A binder for this site on the oxidoreductase FAD-binding domain protein has to satisfy two kinds of chemistry at once. The target's strands and loops expose aromatic rings, leucine and methionine, which are favorable to bury. Among them lie charged side chains and backbone groups that need new polar partners once water is pushed aside.

The target sequence is: MADGTARNGTPFRPAAEAPNMDIEGTPVTVESSRDVGAETIALELETPEGFDALPGQFVLLRAVPWDVDESAEIDDDDVVMRHYTLSSPGVDETFEITVGIDPDGDLSPWLADLEGGETVHVEGPFGTITYEGDRDVVAVAGGPGVGPAVAIAEAAHEAGHDATVIYQDDAPAHEDRLEALEDAGADVAVLEDDDEAGLVDAIDSHVDDGQLYAFGFETFVTTVADAIDDAGGDADEALIENFG

The starting nanobody is: QVQLVESGGGSVQAGGSLRLSCAASGRTFIIAYMAWFRQAPGKERENVAVINWYDGSTYYAESVKGRFTISRDNAKNTVYLQMNSLKPEDTAVYYCAAYDAGGFDGDPGPPRVYWGQGTQVTVSS

Predicted starting complex, target first:
């Protein structure tokens, strides 16, 4: 359909009609959806056959916009793709992703409306940042980075290791899981977005307590890397996923 | 904007080989896939090969399996198409495509498919 997606003034060639690359991914059922924070949901997804993901890895989720005609050949430019990190400590019959909701976003408003029984398409797992249950951890999270941080901390606790979670977010998510980790003996700090001094102090206090992980958007992870170095750690040894 | 520049096209006799290159440049972006497409005169554009940028896994159209190889150099943001045992029916304009998957975990950046200008491959009998 040449008419519905015109972008005036862009250097854009007509896309090939939905390319037959068979890269749609694996259809999986949404088993459940729940609110986990004021601006955040968690989706439990059916685990695909052969899906052996570790905490820290991610999936590529893809969808076609709602208003694309089902009888029309799908244009590659209509396919929306997004990365979502695992937010469960492992995979079983299901795995979890955590989705920050942006009302102006492409995909997250649609994901927020999903109910159990609906289907999404995923590919993965991907990513080289992993936790294998083998050491104490210090997980530092900003915004939606809380998903993989809690997952790694839970996996560490289940494996008999110490966990620390340092989490900065004005609209915290997964507070029930953070409380459970703290009750189980983990160190947990939840900080407001503007509390950089608190973030730096928490990192300084825990920099030597385990393998450092950091998840968040670019400004956040840059601040965390600097704080690790300033605390006498080595930011090059931290496992950092920059969300952009 | 991301810019894709193809090179390596040309004329070759049937049974010959060519290697196409496509270098991606521009702002930092998260590539999920890179692909080669081709369009012969009077035909629709068709996918030839795809490479997953995360793990290097590949997919090929049946018509080129065993003759074409897609590969990558992540350090150069470059994808290659090695075309062996070329046939006259491989004559086409070959296009590079890059699939930008946007951001992580609620990053609203719109995904994009970027296309190169194309490079001509001509295989004479």
């Amino acid at each position: 359909m040449a008419d519905g997606t015109a972008r005036n003034g862009t250097p854009f060639r007509p896309a090939a009609e939905a390319p037959n690359m068979d890269i749609e991914g694996t259809p999986v059922t949404v088993e459940s959806s729940r609110d986990v924070g004021a601006e955040t949901i968690a989706l439990e997804l059916e685990t695909p056959e052969g899906f052996d993901a570790l905490p820290g890895q991610f999936v590529l989720l893809r969808a076609v916009p709602w208003d694309v005609d089902e009888s029309a050949e799908i244009d590659d430019d209509d396919v929306v793709m997004r990365h979502y990190t695992l937010s469960s400590p492992g995979v079983d019959e299901t795995f979890e992703i955590t989705v920050g909701i942006d009302p102006d976003g492409d995909l997250s408003p649609w994901l927020a409306d999903l109910e159990g029984g609906e289907t999404v398409h995923v590919e993965g797992p991907f990513g080289t940042i992993t936790y294998e249950g083998d050491r104490d951890v210090v997980a530092v999270a900003g915004g939606p980075g809380v998903g993989p941080a809690v997952a790694i901390a839970e996996a560490a606790h289940e494996a008999g290791h110490d966990a620390t979670v340092i989490y900065q977010d004005d609209a915290p998510a997964h507070e029930d899981r953070l409380e459970a980790l703290e009750d189980a003996g983990a160190d947990v700090a939840v900080l407001e977005d503007d509390d950089e001094a608190g973030l730096v102090d928490a990192i300084d206090s825990h920099v030597d307590d385990g393998q450092l992980y950091a998840f968040g958007f670019e400004t956040f992870v840059t601040t965390v890397a600097d704080a690790i170095d300033d605390a006498g750690g080595d930011a090059d040894e931290a496992l950092i996923e920059n969300f952009g | 904007q991301v810019q894709l520049v193809e090179s390596g096209g040309g004329s070759v006799q049937a049974g010959g080989s060519l290697r196409l290159s496509c270098a991606a440049s521009g702002r930092t972006f998260i590539i999920a896939y890179m692909a080669w497409f081709r369009q012969a005169p009077g035909k629709e554009r068709e996918n030839v090969a795809v490479i997953n940028w995360y793990d290097g896994s590949t997919y090929y159209a049946e018509s080129v399996k065993g003759r074409f190889t897609i590969s990558r150099d992540n350090a150069k943001n470059t994808v290659y198409l090695q075309m062996n045992s070329l046939k006259p029916e491989d004559t086409a304009v070959y296009y590079c495509a890059a699939y930008d998957a946007g951001g992580f975990d609620g990053d609203p950046g719109p995904p994009r498919v970027y296309w190169g200008q194309g490079t001509q491959v001509t295989v004479s009998s």

All structures and outcomes here come from computation, with nothing measured at the bench. Residues are numbered sequentially along each chain, not by an antibody scheme. In each round, a script makes substitutions in the parent sequence, meaning the best design so far, and only helpful rounds are carried forward.

The nanobody begins with all three binding loops, or CDRs, engaged. Its Y33 in CDR1 meets a mixed greasy and charged patch, Y54 in CDR2 sits among aromatic rings, and F104 and D105 in CDR3 lie along the target strand bearing H83.

Round 1 combines Y33F in CDR1 with G103N/P111E in CDR3, and is predicted to be harmful. In the parent, Y33 hydrogen bonds to target R62 and E123, G103 grazes the surface, and P111 rests on target V80. Phenylalanine lacks the hydroxyl for those bonds, which may matter, but the variant cannot be placed reliably on the target and no single substitution can be blamed.

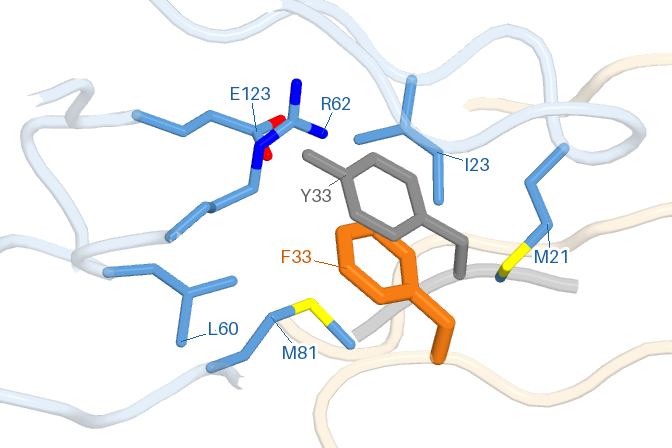
Y33F is shown near target L60, R62, M81 and E123, with the old side chain in gray, the new one in orange and target residues in blue. Throughout, dashed lines are the polar contacts of just the one model drawn; only those that persist from model to model count as bonds in the text.

Round 2 tries Y33G/F104P, a pair predicted to be very harmful. It removes the Y33 side chain along with the F104 ring, which lies against target F58, H83, T85, E241 and F243. No trustworthy bound arrangement emerges. Losing both rings plausibly costs much buried surface, and proline may also distort CDR3.

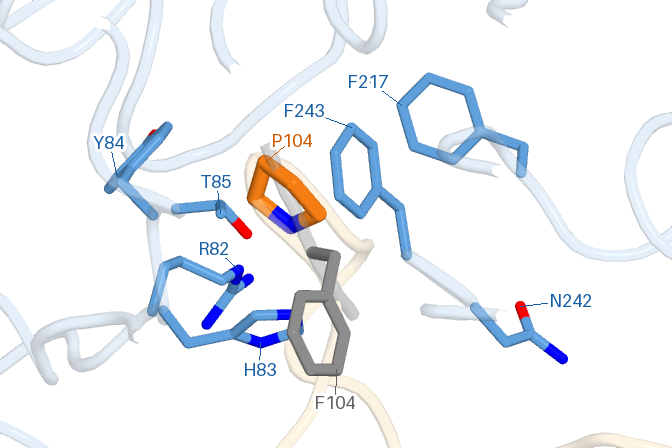
F104P is shown with target H83, Y84, T85 and F243.

In round 3, the CDR1 substitution F29L is predicted to be harmless, with no real gain. Neither side chain keeps a lasting hold on the target. Binder D55 picks up a contact with target F126, but the parent sequence stays as it is.

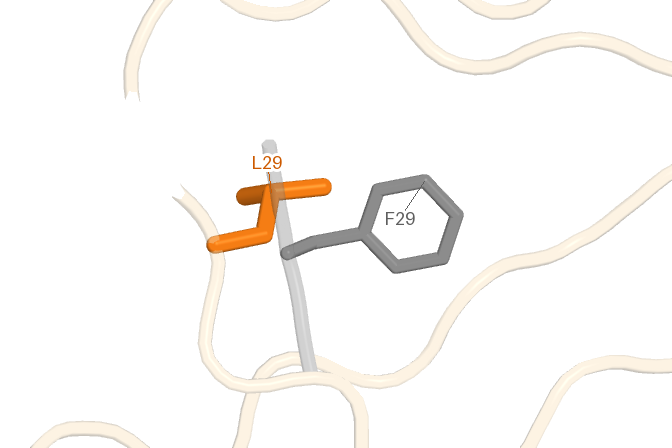
F29L is shown with no target residue near enough to draw.

Round 4 makes D105V in CDR3, and the predicted effect is neutral. The aspartate pairs its backbone with target H83, hydrogen bonds to T85 and touches Y84, P144 and F243. Valine keeps only the P144 contact, and the nanobody shifts. The contacts do not explain why this costs so little, though the penalty for burying a charge may offset the aspartate's bonds.

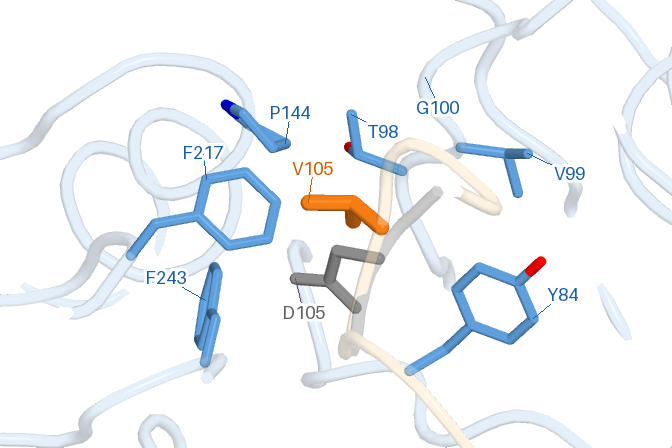
D105V is shown among target Y84, P144, F217 and F243.

Round 5 changes the next residue with G106T, which is predicted to be helpful. Glycine only brushes target Y84 and G100, whereas threonine settles against target P144 and F217, taking over the P144 contact from binder D105. A small side chain seems to fill space that glycine leaves empty. G106T enters the parent sequence.

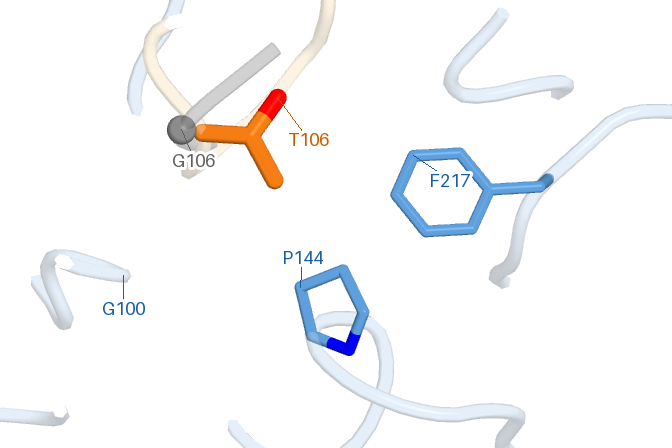
G106T is shown beside target G100, P144 and F217.

For round 6, F29L/I30G in CDR1, the prediction is a helpful change. Where F29 only skims target G244, L29 lies against target N242, F243 and G244. Position 30 remains at the fringe of target H83, and binder Y33 loses touch with target L60. Since F29L alone was neutral in an earlier parent, glycine may give the loop the freedom to seat the leucine. Both substitutions are kept.

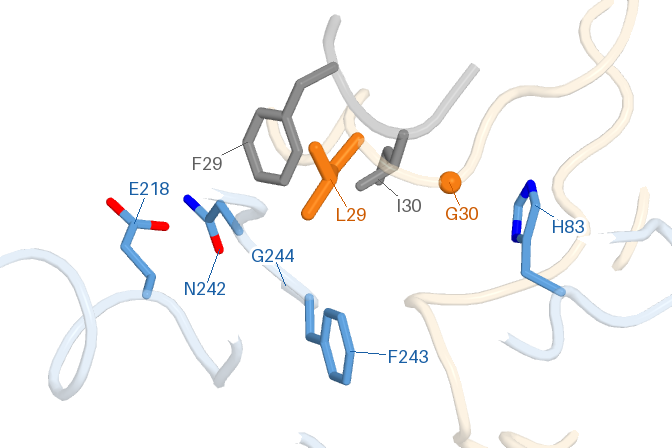
F29L/I30G is shown with target H83, N242, F243 and G244.

Round 7 introduces L29I/Y99Q/A101L across CDR1 and CDR3, and is predicted to be severely harmful. I29 retains only target N242, position 99 trades target P19 for F12, and L101 touches target M81 and H83 as alanine did. The nanobody shifts toward target F12, while its R112 lets go of target D77 and V80. Crowding at position 101 could drive the movement, but the three effects cannot be separated.

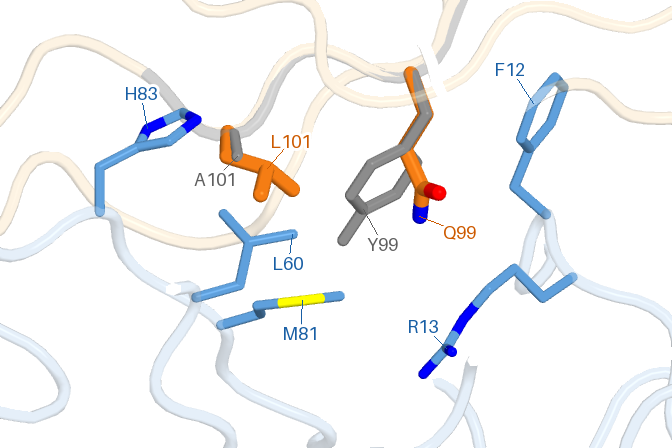
Y99Q/A101L is shown near target F12, M81 and H83, with the old binder superimposed on the new pose.

Round 8 brings A101I/D107Y/V113I to CDR3, with a strongly harmful predicted result. In the parent, binder D107 forms a salt bridge with target R82 and hydrogen bonds to the backbone of target D106, L107 and S108. A compact carboxylate suits such a site at the start of a helix, and tyrosine cannot imitate it. Isoleucine also adds bulk where A101 meets target M81 and H83, while V113 has no regular partner. These explanations are tentative because the variant has no dependable pose.

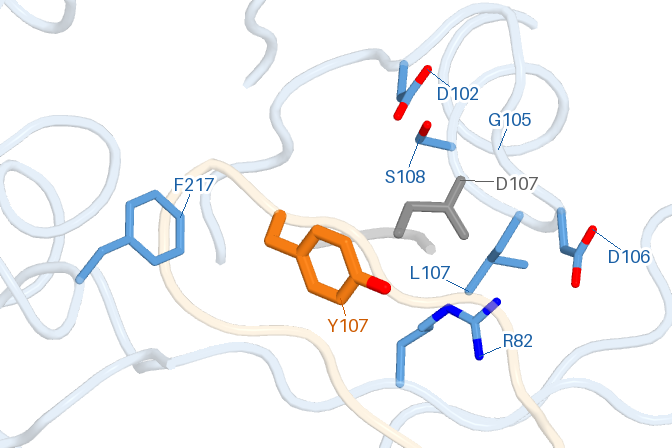
D107Y is shown near target R82, D106, L107 and S108, with the variant superimposed on the earlier design's pose.

In round 9, T106S/P110K in CDR3 is predicted to be harmful. Serine still touches target F217, and lysine, like proline, only grazes target D106. The contacts offer no explanation, although the loss of threonine's methyl group or proline's rigidity could matter.

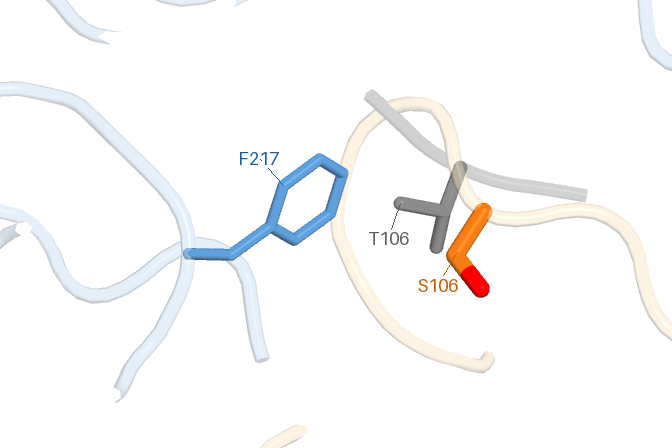
T106S is shown next to target F217.

Round 10 tests A101Q alone, and it is predicted to be very harmful. Alanine fits against target M81 and H83. Glutamine stays on M81 and hydrogen bonds to its backbone, but leaves H83. Other contacts appear, yet binder R112 loses its hold on target D77 and V80 and its salt bridge to target D106. The larger side chain apparently rearranges CDR3, at a price that a new hydrogen bond cannot cover.

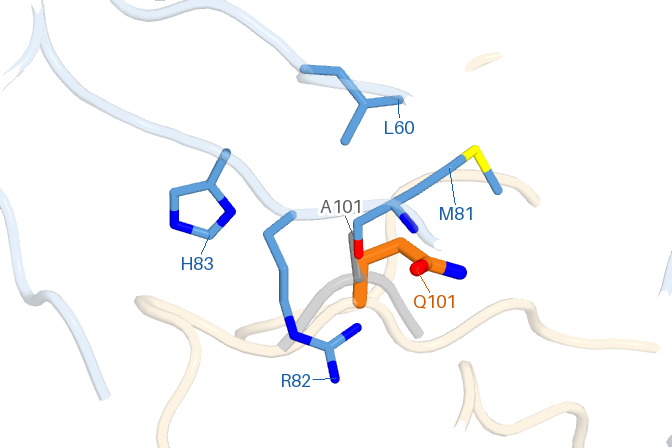
A101Q is shown with target L60, M81, R82 and H83.

The substitution in round 11, L29D, is predicted to do harm. Aspartate hydrogen bonds to the backbone of target G244 but gives up leucine's packing across target N242, F243 and G244. Nonpolar coverage appears to be worth more here than a bond from a charged group that is costly to take out of water.

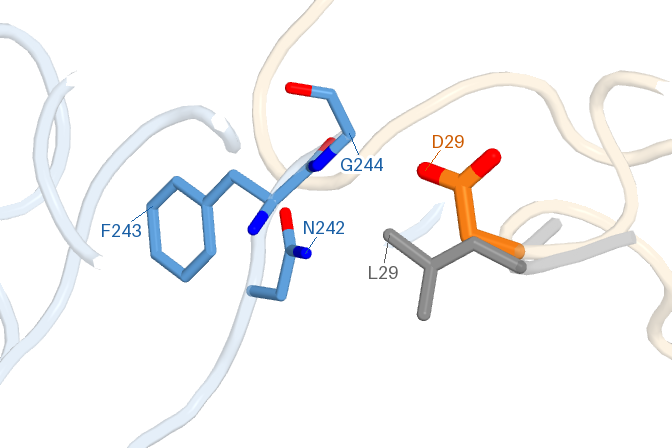
L29D is shown beside target N242, F243 and G244.

Round 12 enlarges rings in CDR1 and CDR2 with Y33W/Y59W, which is predicted to be highly harmful. W33 still touches target M21 and E123, but loses the hydrogen bond to E123 and the contact with M81. Position 59 moves from target I23 to N20. Tyrosine's size and hydroxyl probably suit this mixed patch better, though either substitution could be responsible.

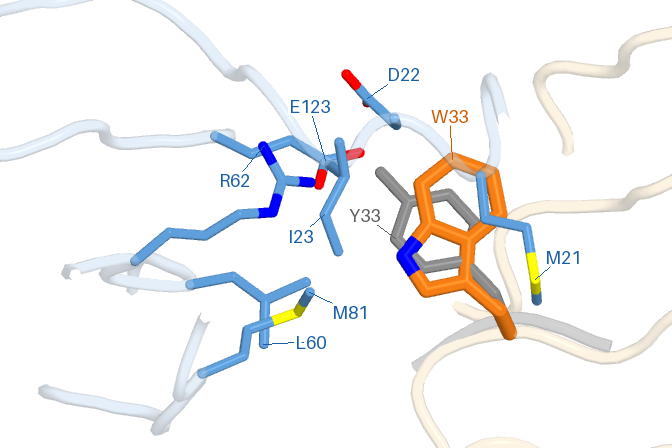
Y33W is shown among target M21, I23, M81 and E123.

Round 13 combines W53S/S57R in CDR2 with D105N in CDR3, and the set is predicted to be helpful. Neither CDR2 position has a steady partner before or after. N105 preserves the hydrogen bonds to target H83 and T85 and the packing against P144 and F243, though not Y84. Keeping those bonds without burying a charge is an attractive explanation, but indirect effects from CDR2 remain possible. All three join the parent sequence.

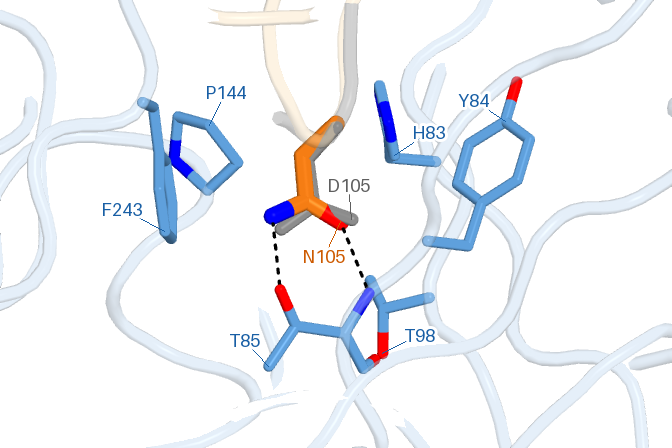
D105N is shown with target H83, T85, P144 and F243.

In round 14, A101N/G103F/D107R is predicted to be very harmful. Arginine reverses the charge beside target R82, and the salt bridge and hydrogen bonds made by binder D107 disappear. N101 adds target L60 to its M81 contact, F103 hardly reaches the surface, and the nanobody shifts. The lost aspartate is a likely cause, although position 101 has grown again too.

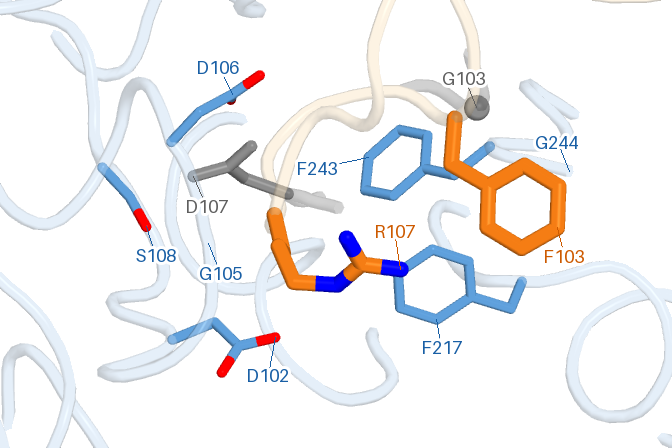
G103F/D107R is shown near target D102, G105, F217 and F243.

Round 15 makes P111L in CDR3, a change predicted to be harmless. Proline has no consistent contact in this parent, and leucine only brushes target M81 as the pose moves. With nothing gained, proline stays.

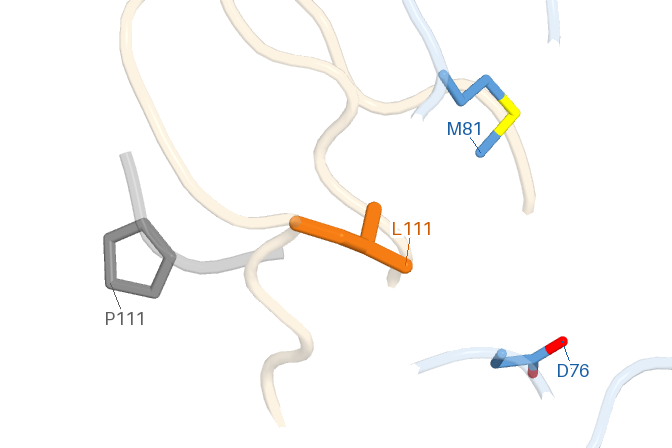
P111L is shown near target D76 and M81, with the old binder superimposed on the new pose.

Round 16 alters all three loops with L29H/Y54F/F104L, and the predicted effect is harmful. H29 keeps target G244 but loses N242. F54 remains among the aromatic rings but gives up target L60 and the hydrogen bond to target H83. L104 keeps the contacts of phenylalanine and adds target E241, while binder G102 loses its backbone bond to H83. Weaker polar pairing around that histidine may contribute, as may thinner packing at position 29.

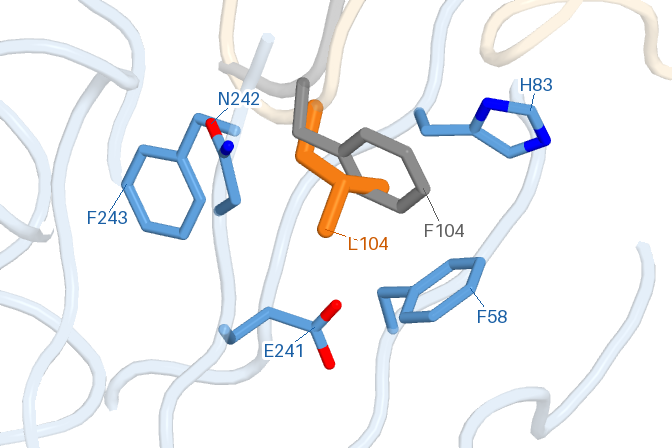
F104L is shown with target F58, H83, E241 and F243.

Round 17 pairs P111L/R112K in CDR3 and is predicted to make little difference. Lysine loses arginine's contact with target V80 and its salt bridge to target D106. Meanwhile L111 settles on target M81 and binder Y99 on target M21, perhaps in compensation. Neither substitution is kept.

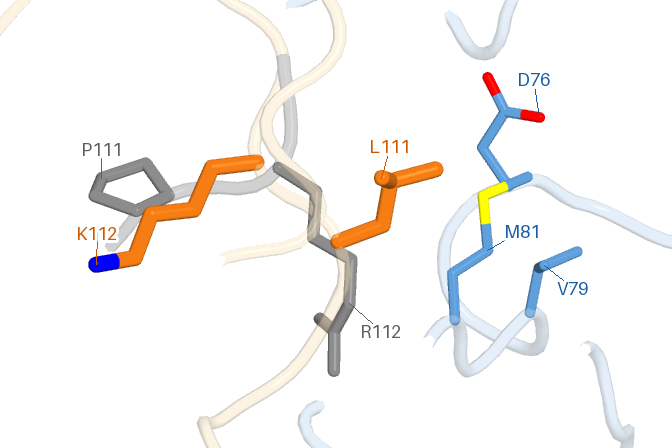
P111L/R112K is shown near target D76, V79 and M81, with the old binder superimposed on the new pose.

The best design is the one from round 13, carrying F29L/I30G/W53S/S57R/D105N/G106T. It is predicted to be far better than the start, and its interface is modelled with confidence.

Its sequence is: QVQLVESGGGSVQAGGSLRLSCAASGRTLGIAYMAWFRQAPGKERENVAVINSYDGRTYYAESVKGRFTISRDNAKNTVYLQMNSLKPEDTAVYYCAAYDAGGFNTDPGPPRVYWGQGTQVTVSS

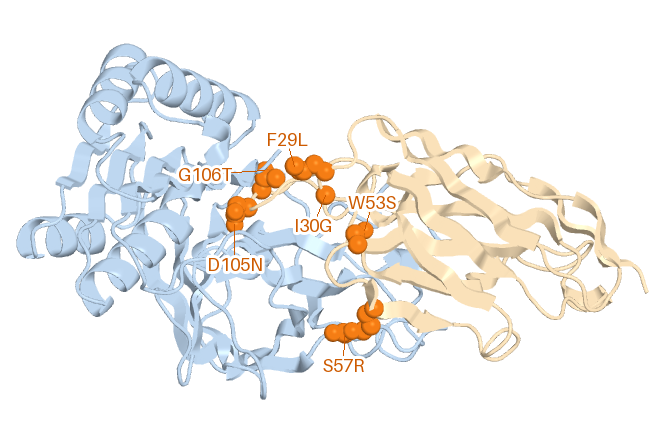
The whole final complex is shown with the target in pale blue, the binder in pale orange and the side chains that differ from the start as orange spheres.

Against this target, the predictions favor a CDR3 that follows the H83 strand closely. That means a small alanine at binder position 101, F104 against target F58 and F243, and threonine at 106 against target F217. Asparagine at 105 bonds to target H83 and T85, although valine was tolerated there in the starting design. Aspartate at 107 engages target R82 and the backbone leading into S108. In the other loops, the favored residues are leucine at 29 with glycine beside it, and tyrosines at 33 and 54, which cover nonpolar surface while bonding to target E123 and H83. Binder positions 111 and 112 look more forgiving.

The clearest things to avoid are glutamine at 101 and aspartate at 29, each predicted to be harmful alone. Combined substitutions also argue, less directly, against any larger residue at 101, against replacing binder D107, and against stripping or swapping the aromatic side chains at 33, 54 and 104.